# Mutating a minibinder against flavodoxin

The target is flavodoxin from Rhodobacterales.

Target sequence: MAQGGIAIVYYSRSGHSERLARILSERLNATLIHLVAPRYQSGLFAYLRAGFHSLRQTCDLPEQAFDTLARYRAVIICGPVWTSYPATPLRGLLRSDIPMPKTVGLFLTCADHSPAQKAFDTAEADFGGPFTATASLSNDDEGTDRETRQIDSFCQTILSACGTLLVG

Starting binder: GKSKKERQAEILAKLVRKVHNAMFGGEPLEITEKEFEEFLEALKDAAKDNPEEYQEMKKLLKEVYSL

The two are predicted to dock like this:
């Protein structure tokens, strides 16, 4: 089997998820792919659209072309939680019919310490199946031992699943 | 007295705070009938150079007001 790399598709409005995605990229030697969602990104109307769409659980499908995500051995989807759901652009990606590899992970950032289970359940419904690994990180936990443990555990699961054989 | 511009800015700031609290604060988005009408007028004024944007915001605000 050809060895594809690992990709991280990330969306970030305030920078927290971009920060996390960059850490994951260093740990996994992964390619960063920015999910661009300009209709949700800056200004008053983009902010209101983000909130209204999140509350209604509607979303724009991605306008960005993702040529061959399925060629990677693993894809990690990274972004924030809005209104207890994955951020609206992530929902658009997850609902799309873009082909994905067998190993797909989801790592969410949260503004508070509330459990992210509702967001994970919602993402699984959008995606149409389980993720290989899920994790979340409260913004207040950035730079802490908890962050390190979450990242280490998530990366271990991804690497174990995507055909990287670890000796011992 | 506040000018119309200042009053409209305060109305939009209130809408932004309500949306922010729903997105991140775990609060439901609750809008009274009076607020709904004030928000629509403020959005119409803010989007005066982009009527398609106003129509989208009007549709979205109506949808969340009905929740």
């Amino acid at each position: 089997m050809a060895q594809g790399g690992i990709a991280i598709v990330y969306y970030s409005r305030s920078g927290h998820s971009e920060r996390l995605a960059r850490i994951l990229s260093e740990r996994l030697n992964a390619t960063l792919i920015h999910l661009v969602a300009p209709r949700y990104q800056s200004g008053l109307f983009a902010y209101l659209r983000a909130g209204f769409h999140s509350l209604r659980q509607t979303c724009d499908l991605p306008e960005q072309a993702f040529d061959t995500l399925a060629r990677y051995r693993a894809v990690i989807i990274c972004g924030p939680v809005w209104t207890s759901y994955p951020a609206t652009p992530l929902r658009g990606l997850l609902r799309s019919d873009i082909p994905m590899p067998k190993t797909v992970g989801l790592f969410l950032t949260c503004a508070d310490h509330s459990p992210a289970q509702k967001a994970f359940d919602t993402a699984e419904a959008d995606f149409g199946g389980p993720f290989t690994a899920t994790a979340s990180l409260s913004n207040d936990d950035e730079g802490t031992d908890r962050e390190t443990r979450q990242i280490d555990s998530f990366c271990q699961t991804i690497l174990s699943a995507c055909g990287t054989l670890l000796v011992g | 007295g506040k000018s119309k511009k200042e009053r409209q800015a305060e109305i939009l700031a209130k809408l932004v705070r309500k949306v922010h609290n729903a997105m991140f604060g775990g609060e439901p988005l609750e809008i009274t009938e009076k607020e709904f009408e004030e928000f629509l007028e403020a959005l119409k004024d803010a989007a005066k150079d982009n009527p398609e944007e106003y129509q989208e915001m009007k549709k979205l605000l109506k949808e969340v007001y009905s929740l």

Every structure and binding outcome described here is a computational prediction, not a measurement.

## Variant 1

Problem: Binder A22 (helix 1) touches target L55, and binder E63 (helix 3) touches target R56. A22L with E63H would impair predicted recognition. True?

Solution: True, severely, so the starting design remains the baseline. No reliable binding pose emerges, leaving no contacts to explain the loss.

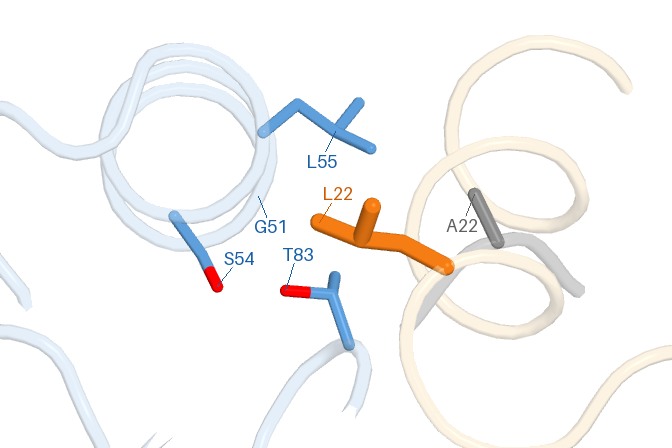
A22L overlaid on the baseline pose near target G51, L55 and T83, with the old side chain gray, the new one orange and target residues blue. Here and below, any dashes link polar atoms that lie close in one sampled model; the discussion ignores those that don't recur across predictions.

## Variant 2

Problem: Binder loop residue L29 rests against target L55, and binder E63 against target R56. With L29M and E63L, would you expect a stronger or weaker binder?

Solution: Weaker, as modelled; the baseline stays. Both contacts persist and M29 also reaches target F52, but binder M23 loses target A50. Removing a negative charge beside R56 may be the cost.

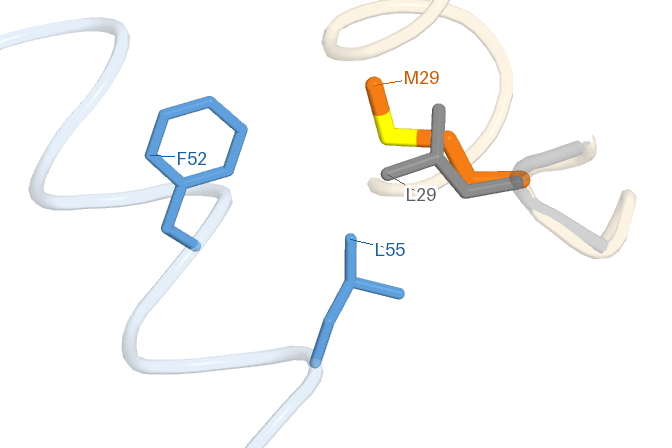
L29M beside target F52 and L55.

## Variant 3

Problem: In binder helix 1, H20 hydrogen-bonds to target Y47. Binder M23 nestles among target Y47, A50, G51, W82 and T83, sharing a backbone hydrogen bond with T83. Is H20W with M23H a predicted improvement or regression?

Solution: A large regression, and it is dropped. The binder cannot be placed with confidence. Polar histidine may suit methionine's largely nonpolar niche poorly, or tryptophan may crowd Y47.

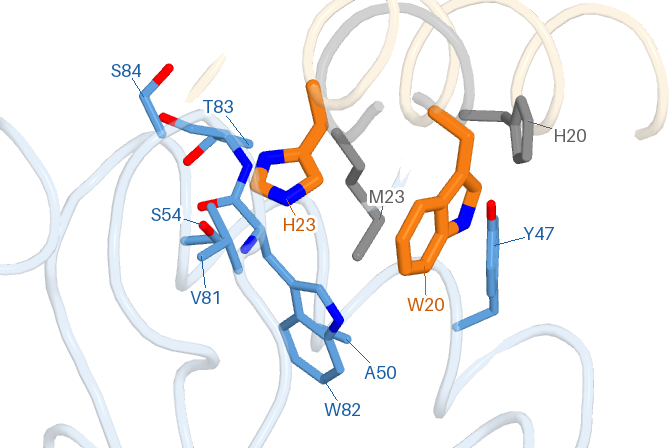
H20W and M23H overlaid on the baseline pose near target Y47, W82 and T83.

## Variant 4

Problem: Binder L60 (helix 3) contacts target R49, F52 and H53, while the binder's terminal L67 contacts target L55 and R56. Is L60I with L67E expected to enhance or reduce affinity?

Solution: Expected to reduce it sharply, so neither is kept. I60 retains only F52, and E67 trades its packing for a salt bridge to R56. Binder H20 and M23 also lose packing against target Y47, suggesting a loosening that a few new contacts elsewhere cannot offset.

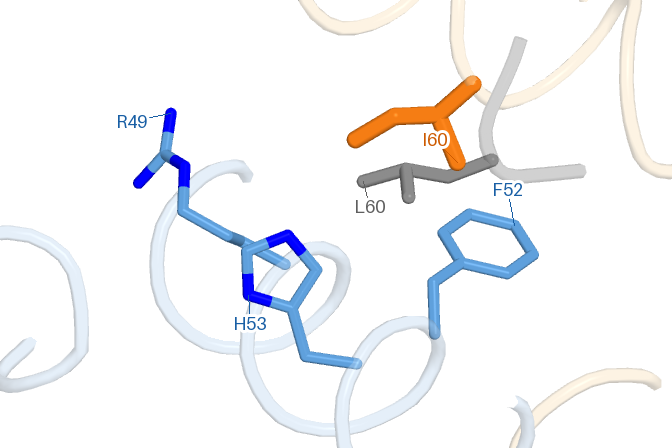
L60I beside target R49, F52 and H53.

## Variant 5

Problem: Binder E53 (helix 3) touches target F45 and forms a salt bridge with target R49; binder L60 meets target R49, F52 and H53. E53L with L60D would impair predicted recognition. True?

Solution: Not true; predicted recognition improves, and both mutations enter the baseline. L53 keeps F45 without the salt bridge, and D60 keeps only F52. Leucine may suit the aromatic ring, and aspartate the nearby target arginines, but their effects cannot be separated.

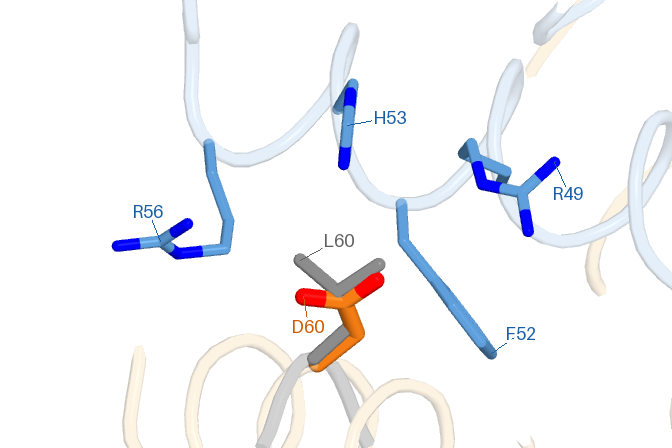
L60D among target R49, F52, H53 and R56.

## Variant 6

Problem: Binder D60 touches target F52, and binder E63 now forms a salt bridge with target R56. Would D60Y with E63Q make a stronger or weaker binder?

Solution: Much weaker, by prediction, and both are discarded. No dependable pose is found. Removing two negative charges facing an arginine-bearing helix is a plausible cause, as is tyrosine's bulk.

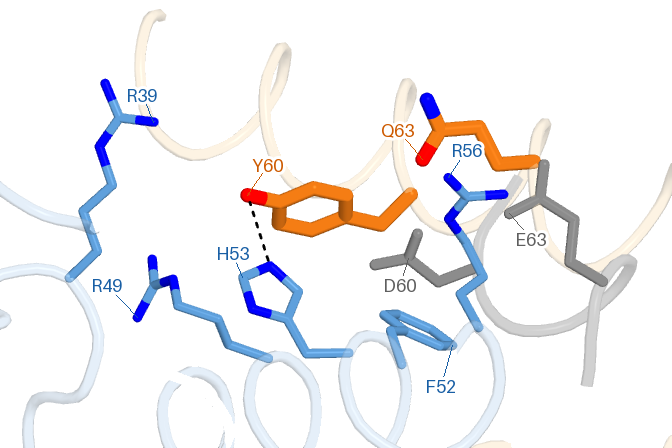
D60Y and E63Q near target R49, F52, H53 and R56.

## Variant 7

Problem: Binder L29 contacts target L55, and binder L53 contacts target F45. In predicted binding, is L29I with L53D an improvement or a regression?

Solution: Neither; it performs on par, and the baseline is unchanged. Each new residue keeps its partner, which suggests that position 53 does not strictly need a hydrophobic side chain.

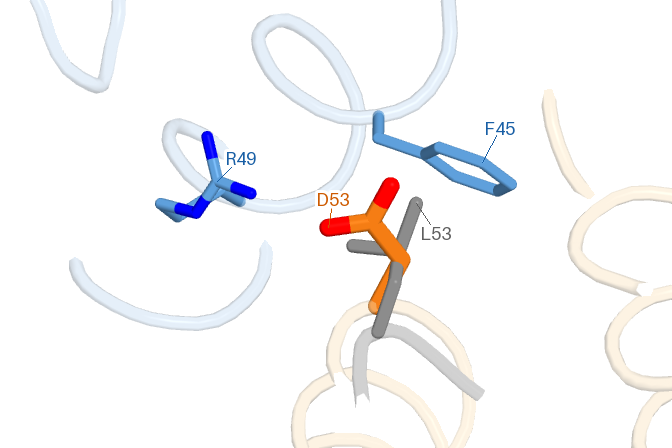
L53D beside target F45 and R49.

## Variant 8

Problem: In binder helix 3, M57 lies against target F45, L48 and R49, and binder L61 against target F52. Is M57Y with L61I expected to be affinity-enhancing or affinity-reducing?

Solution: Expected to be strongly reducing, so it is set aside. The prediction settles on no trustworthy pose. A rigid ring may not fit where flexible methionine does, though branched isoleucine could contribute.

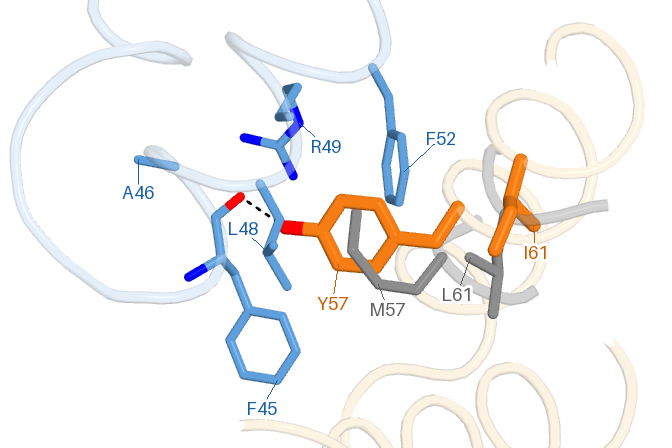
M57Y and L61I near target F45, L48, R49 and F52.

## Variant 9

Problem: Binder G25 (helix 1) has no consistent target contact, while binder L29 touches target L55. G25Y with L29F would impair predicted recognition. True?

Solution: Not true; modelled recognition improves, and this becomes the baseline. F29 keeps L55, and Y25 finds no steady partner. Binder D60 gains a salt bridge to target R56, while binder A22 slips from L55. Phenylalanine may cover L55 better, or replacing glycine may steady the helix.

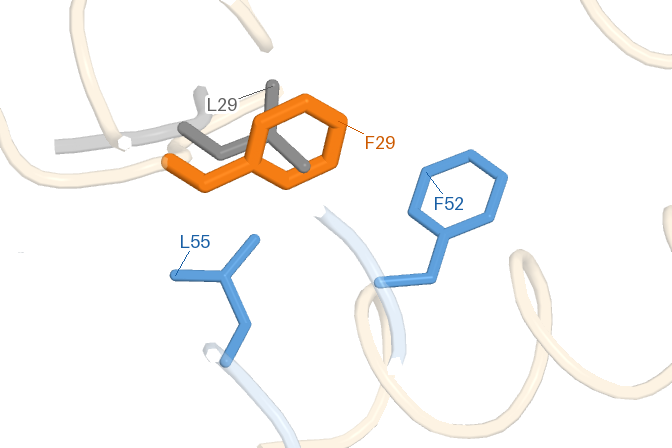
L29F beside target F52 and L55.

## Variant 10

Problem: Binder Y25 lacks a steady partner, and binder L61 touches target F52. With Y25W and L61Y, would you call the binder stronger or weaker?

Solution: Weaker, in the prediction; the baseline holds. W25 reaches target D112 and Y61 keeps F52, but binder L15 loses target L48. The added bulk may disturb neighbouring hydrophobic packing.

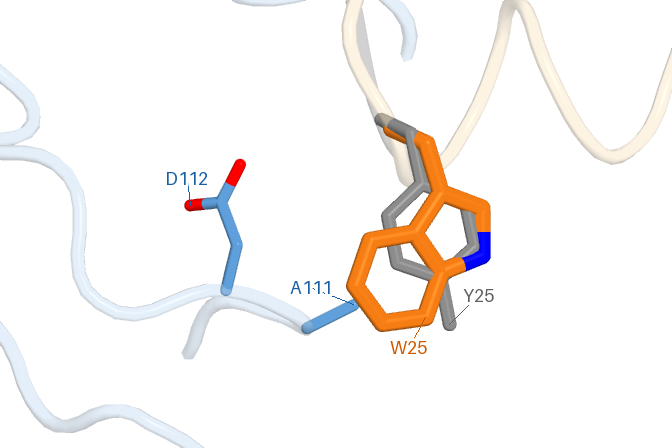
Y25W beside target A111 and D112.

## Variant 11

Problem: Binder V16 (helix 1) touches target Y47, and binder M57 touches target F45, L48 and R49. Is V16L with M57Y a predicted improvement or regression?

Solution: A large regression, so neither carries forward. Yet L16 touches target L44, Y47 and L48, while Y57 adds target F52 and hydrogen-bonds to R49 and the F45 backbone. These richer contacts do not explain the result, though both variants containing M57Y fare badly.

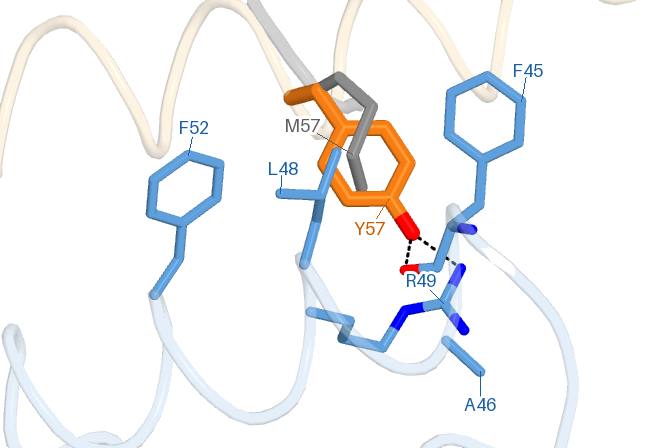
M57Y among target F45, L48, R49 and F52.

## Variant 12

Problem: Binder H20 leans on and hydrogen-bonds to target Y47; binder V64 (helix 3) contacts target F52, L55 and R56. Is H20F with V64T expected to enhance or reduce affinity?

Solution: Expected to reduce it, and the baseline stays. F20 has a backbone hydrogen bond to Y47 but loses the packing, while T64 keeps valine's partners. Losing histidine's fit, or placing a hydroxyl against nonpolar residues, may be responsible.

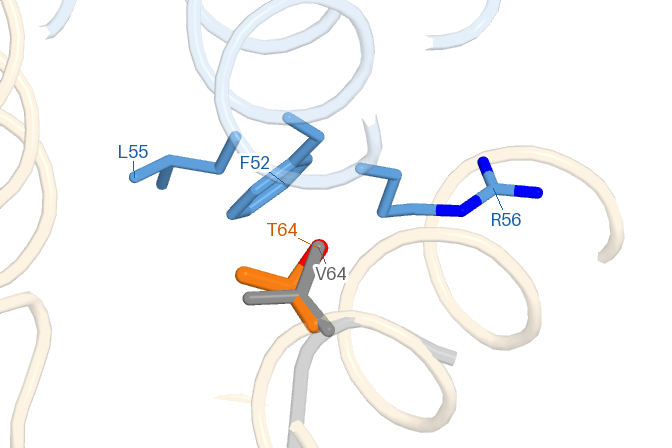
V64T beside target F52, L55 and R56.

## Variant 13

Problem: Binder A46 (helix 2) grazes target F45, and binder D60 touches target F52 while pairing with target R56. A46R with D60K would impair predicted recognition. True?

Solution: True, greatly, and both are rejected. No convincing complex is predicted. The new positive charges are plausibly repelled by target R49 and R56.

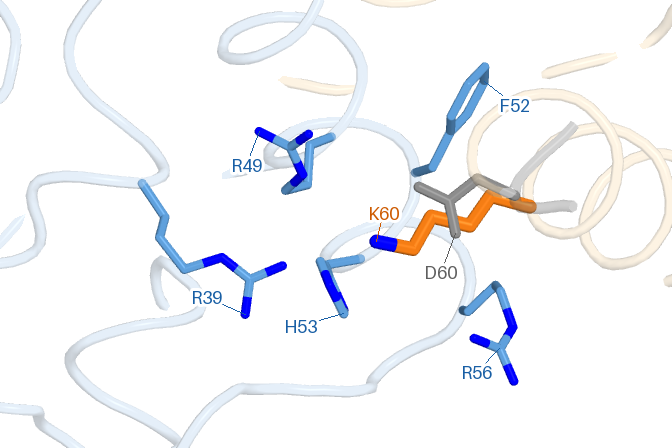
D60K near target R49, F52, H53 and R56.

## Variant 14

Problem: Binder F24 (helix 1) contacts target Y47 and A111, while binder K62 (helix 3) has no lasting target contact. Would F24N with K62D give a stronger or weaker binder?

Solution: Stronger, as computed, and both join the baseline. N24 hydrogen-bonds to Y47 and still touches A111; D62 has no regular partner. Target R56 gains contact with binder L67 but loses its salt bridge to binder D60. The new hydrogen bond may help, as may the binder's more negative charge.

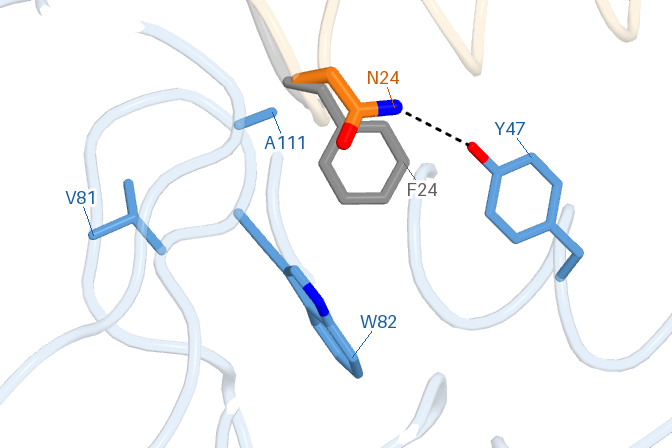
F24N beside target Y47, W82 and A111.

## Variant 15

Problem: Binder A22 only brushes target L55 and T83, and binder L67 rests on target R56. Is A22H with L67F a predicted improvement or regression?

Solution: A large regression, leaving the baseline in place. H22 presses against L55 and T83, and F67 loses steady contact. Binder Y25 also loses target D112, which it touches in the current baseline. Crowding at 22 or a detached terminus could be the cause.

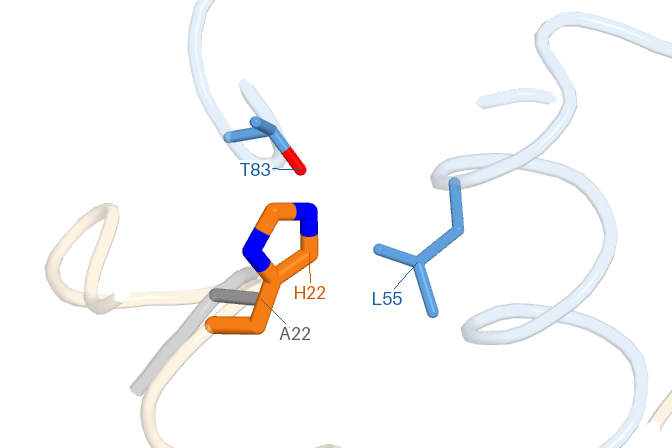
A22H beside target L55 and T83.

## Variant 16

Problem: Binder A22 skims target L55 and T83. Binder M23 contacts target Y47, A50, G51 and W82 and bonds to the T83 backbone. Is A22M with M23F expected to enhance or reduce affinity?

Solution: Expected to reduce it greatly, so neither is adopted. M22 contacts G51, L55 and T83, and F23 keeps methionine's partners, but binder L15 loses target F52. The larger side chains may wedge helix 1 out of position.

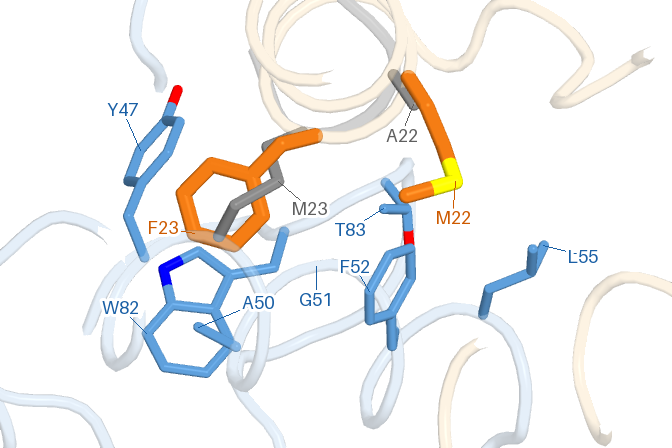
A22M and M23F among target Y47, G51, L55, W82 and T83.

## The final design

Variant 14 is the best overall, with far better predicted binding than the start. It carries F24N, G25Y, L29F, E53L, L60D and K62D.

Final binder: GKSKKERQAEILAKLVRKVHNAMNYGEPFEITEKEFEEFLEALKDAAKDNPELYQEMKKDLDEVYSL

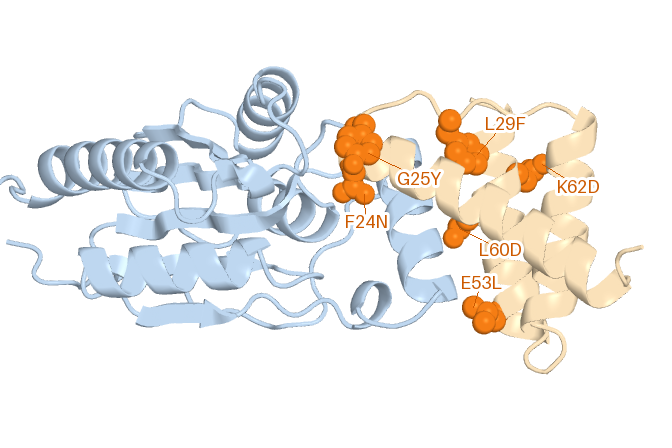
The final complex, with the target pale blue, the binder pale orange and the mutated side chains as orange spheres.

## What this target wants

The predictions favor a hydrophobic face against target L44, F45, L48, F52 and L55, supplied by binder L12, L15, V19, F29, A47, L53, M57, L61 and V64. Position 53 appears to tolerate aspartate too. Flexible binder M23 fits beside target Y47 and W82, while polar binder H20 and N24 hydrogen-bond to Y47.

They also favor acidic residues along binder helix 3: E56 pairs with target R49, E63 pairs with target R56, and D60 hydrogen-bonds to target H53.

Because mutations come in pairs, lessons about single positions are inferences. With that caution, the predictions argue against enlarging binder A22, replacing M23 or M57 with rings, neutralizing E63, and adding positive charge near the target's arginines.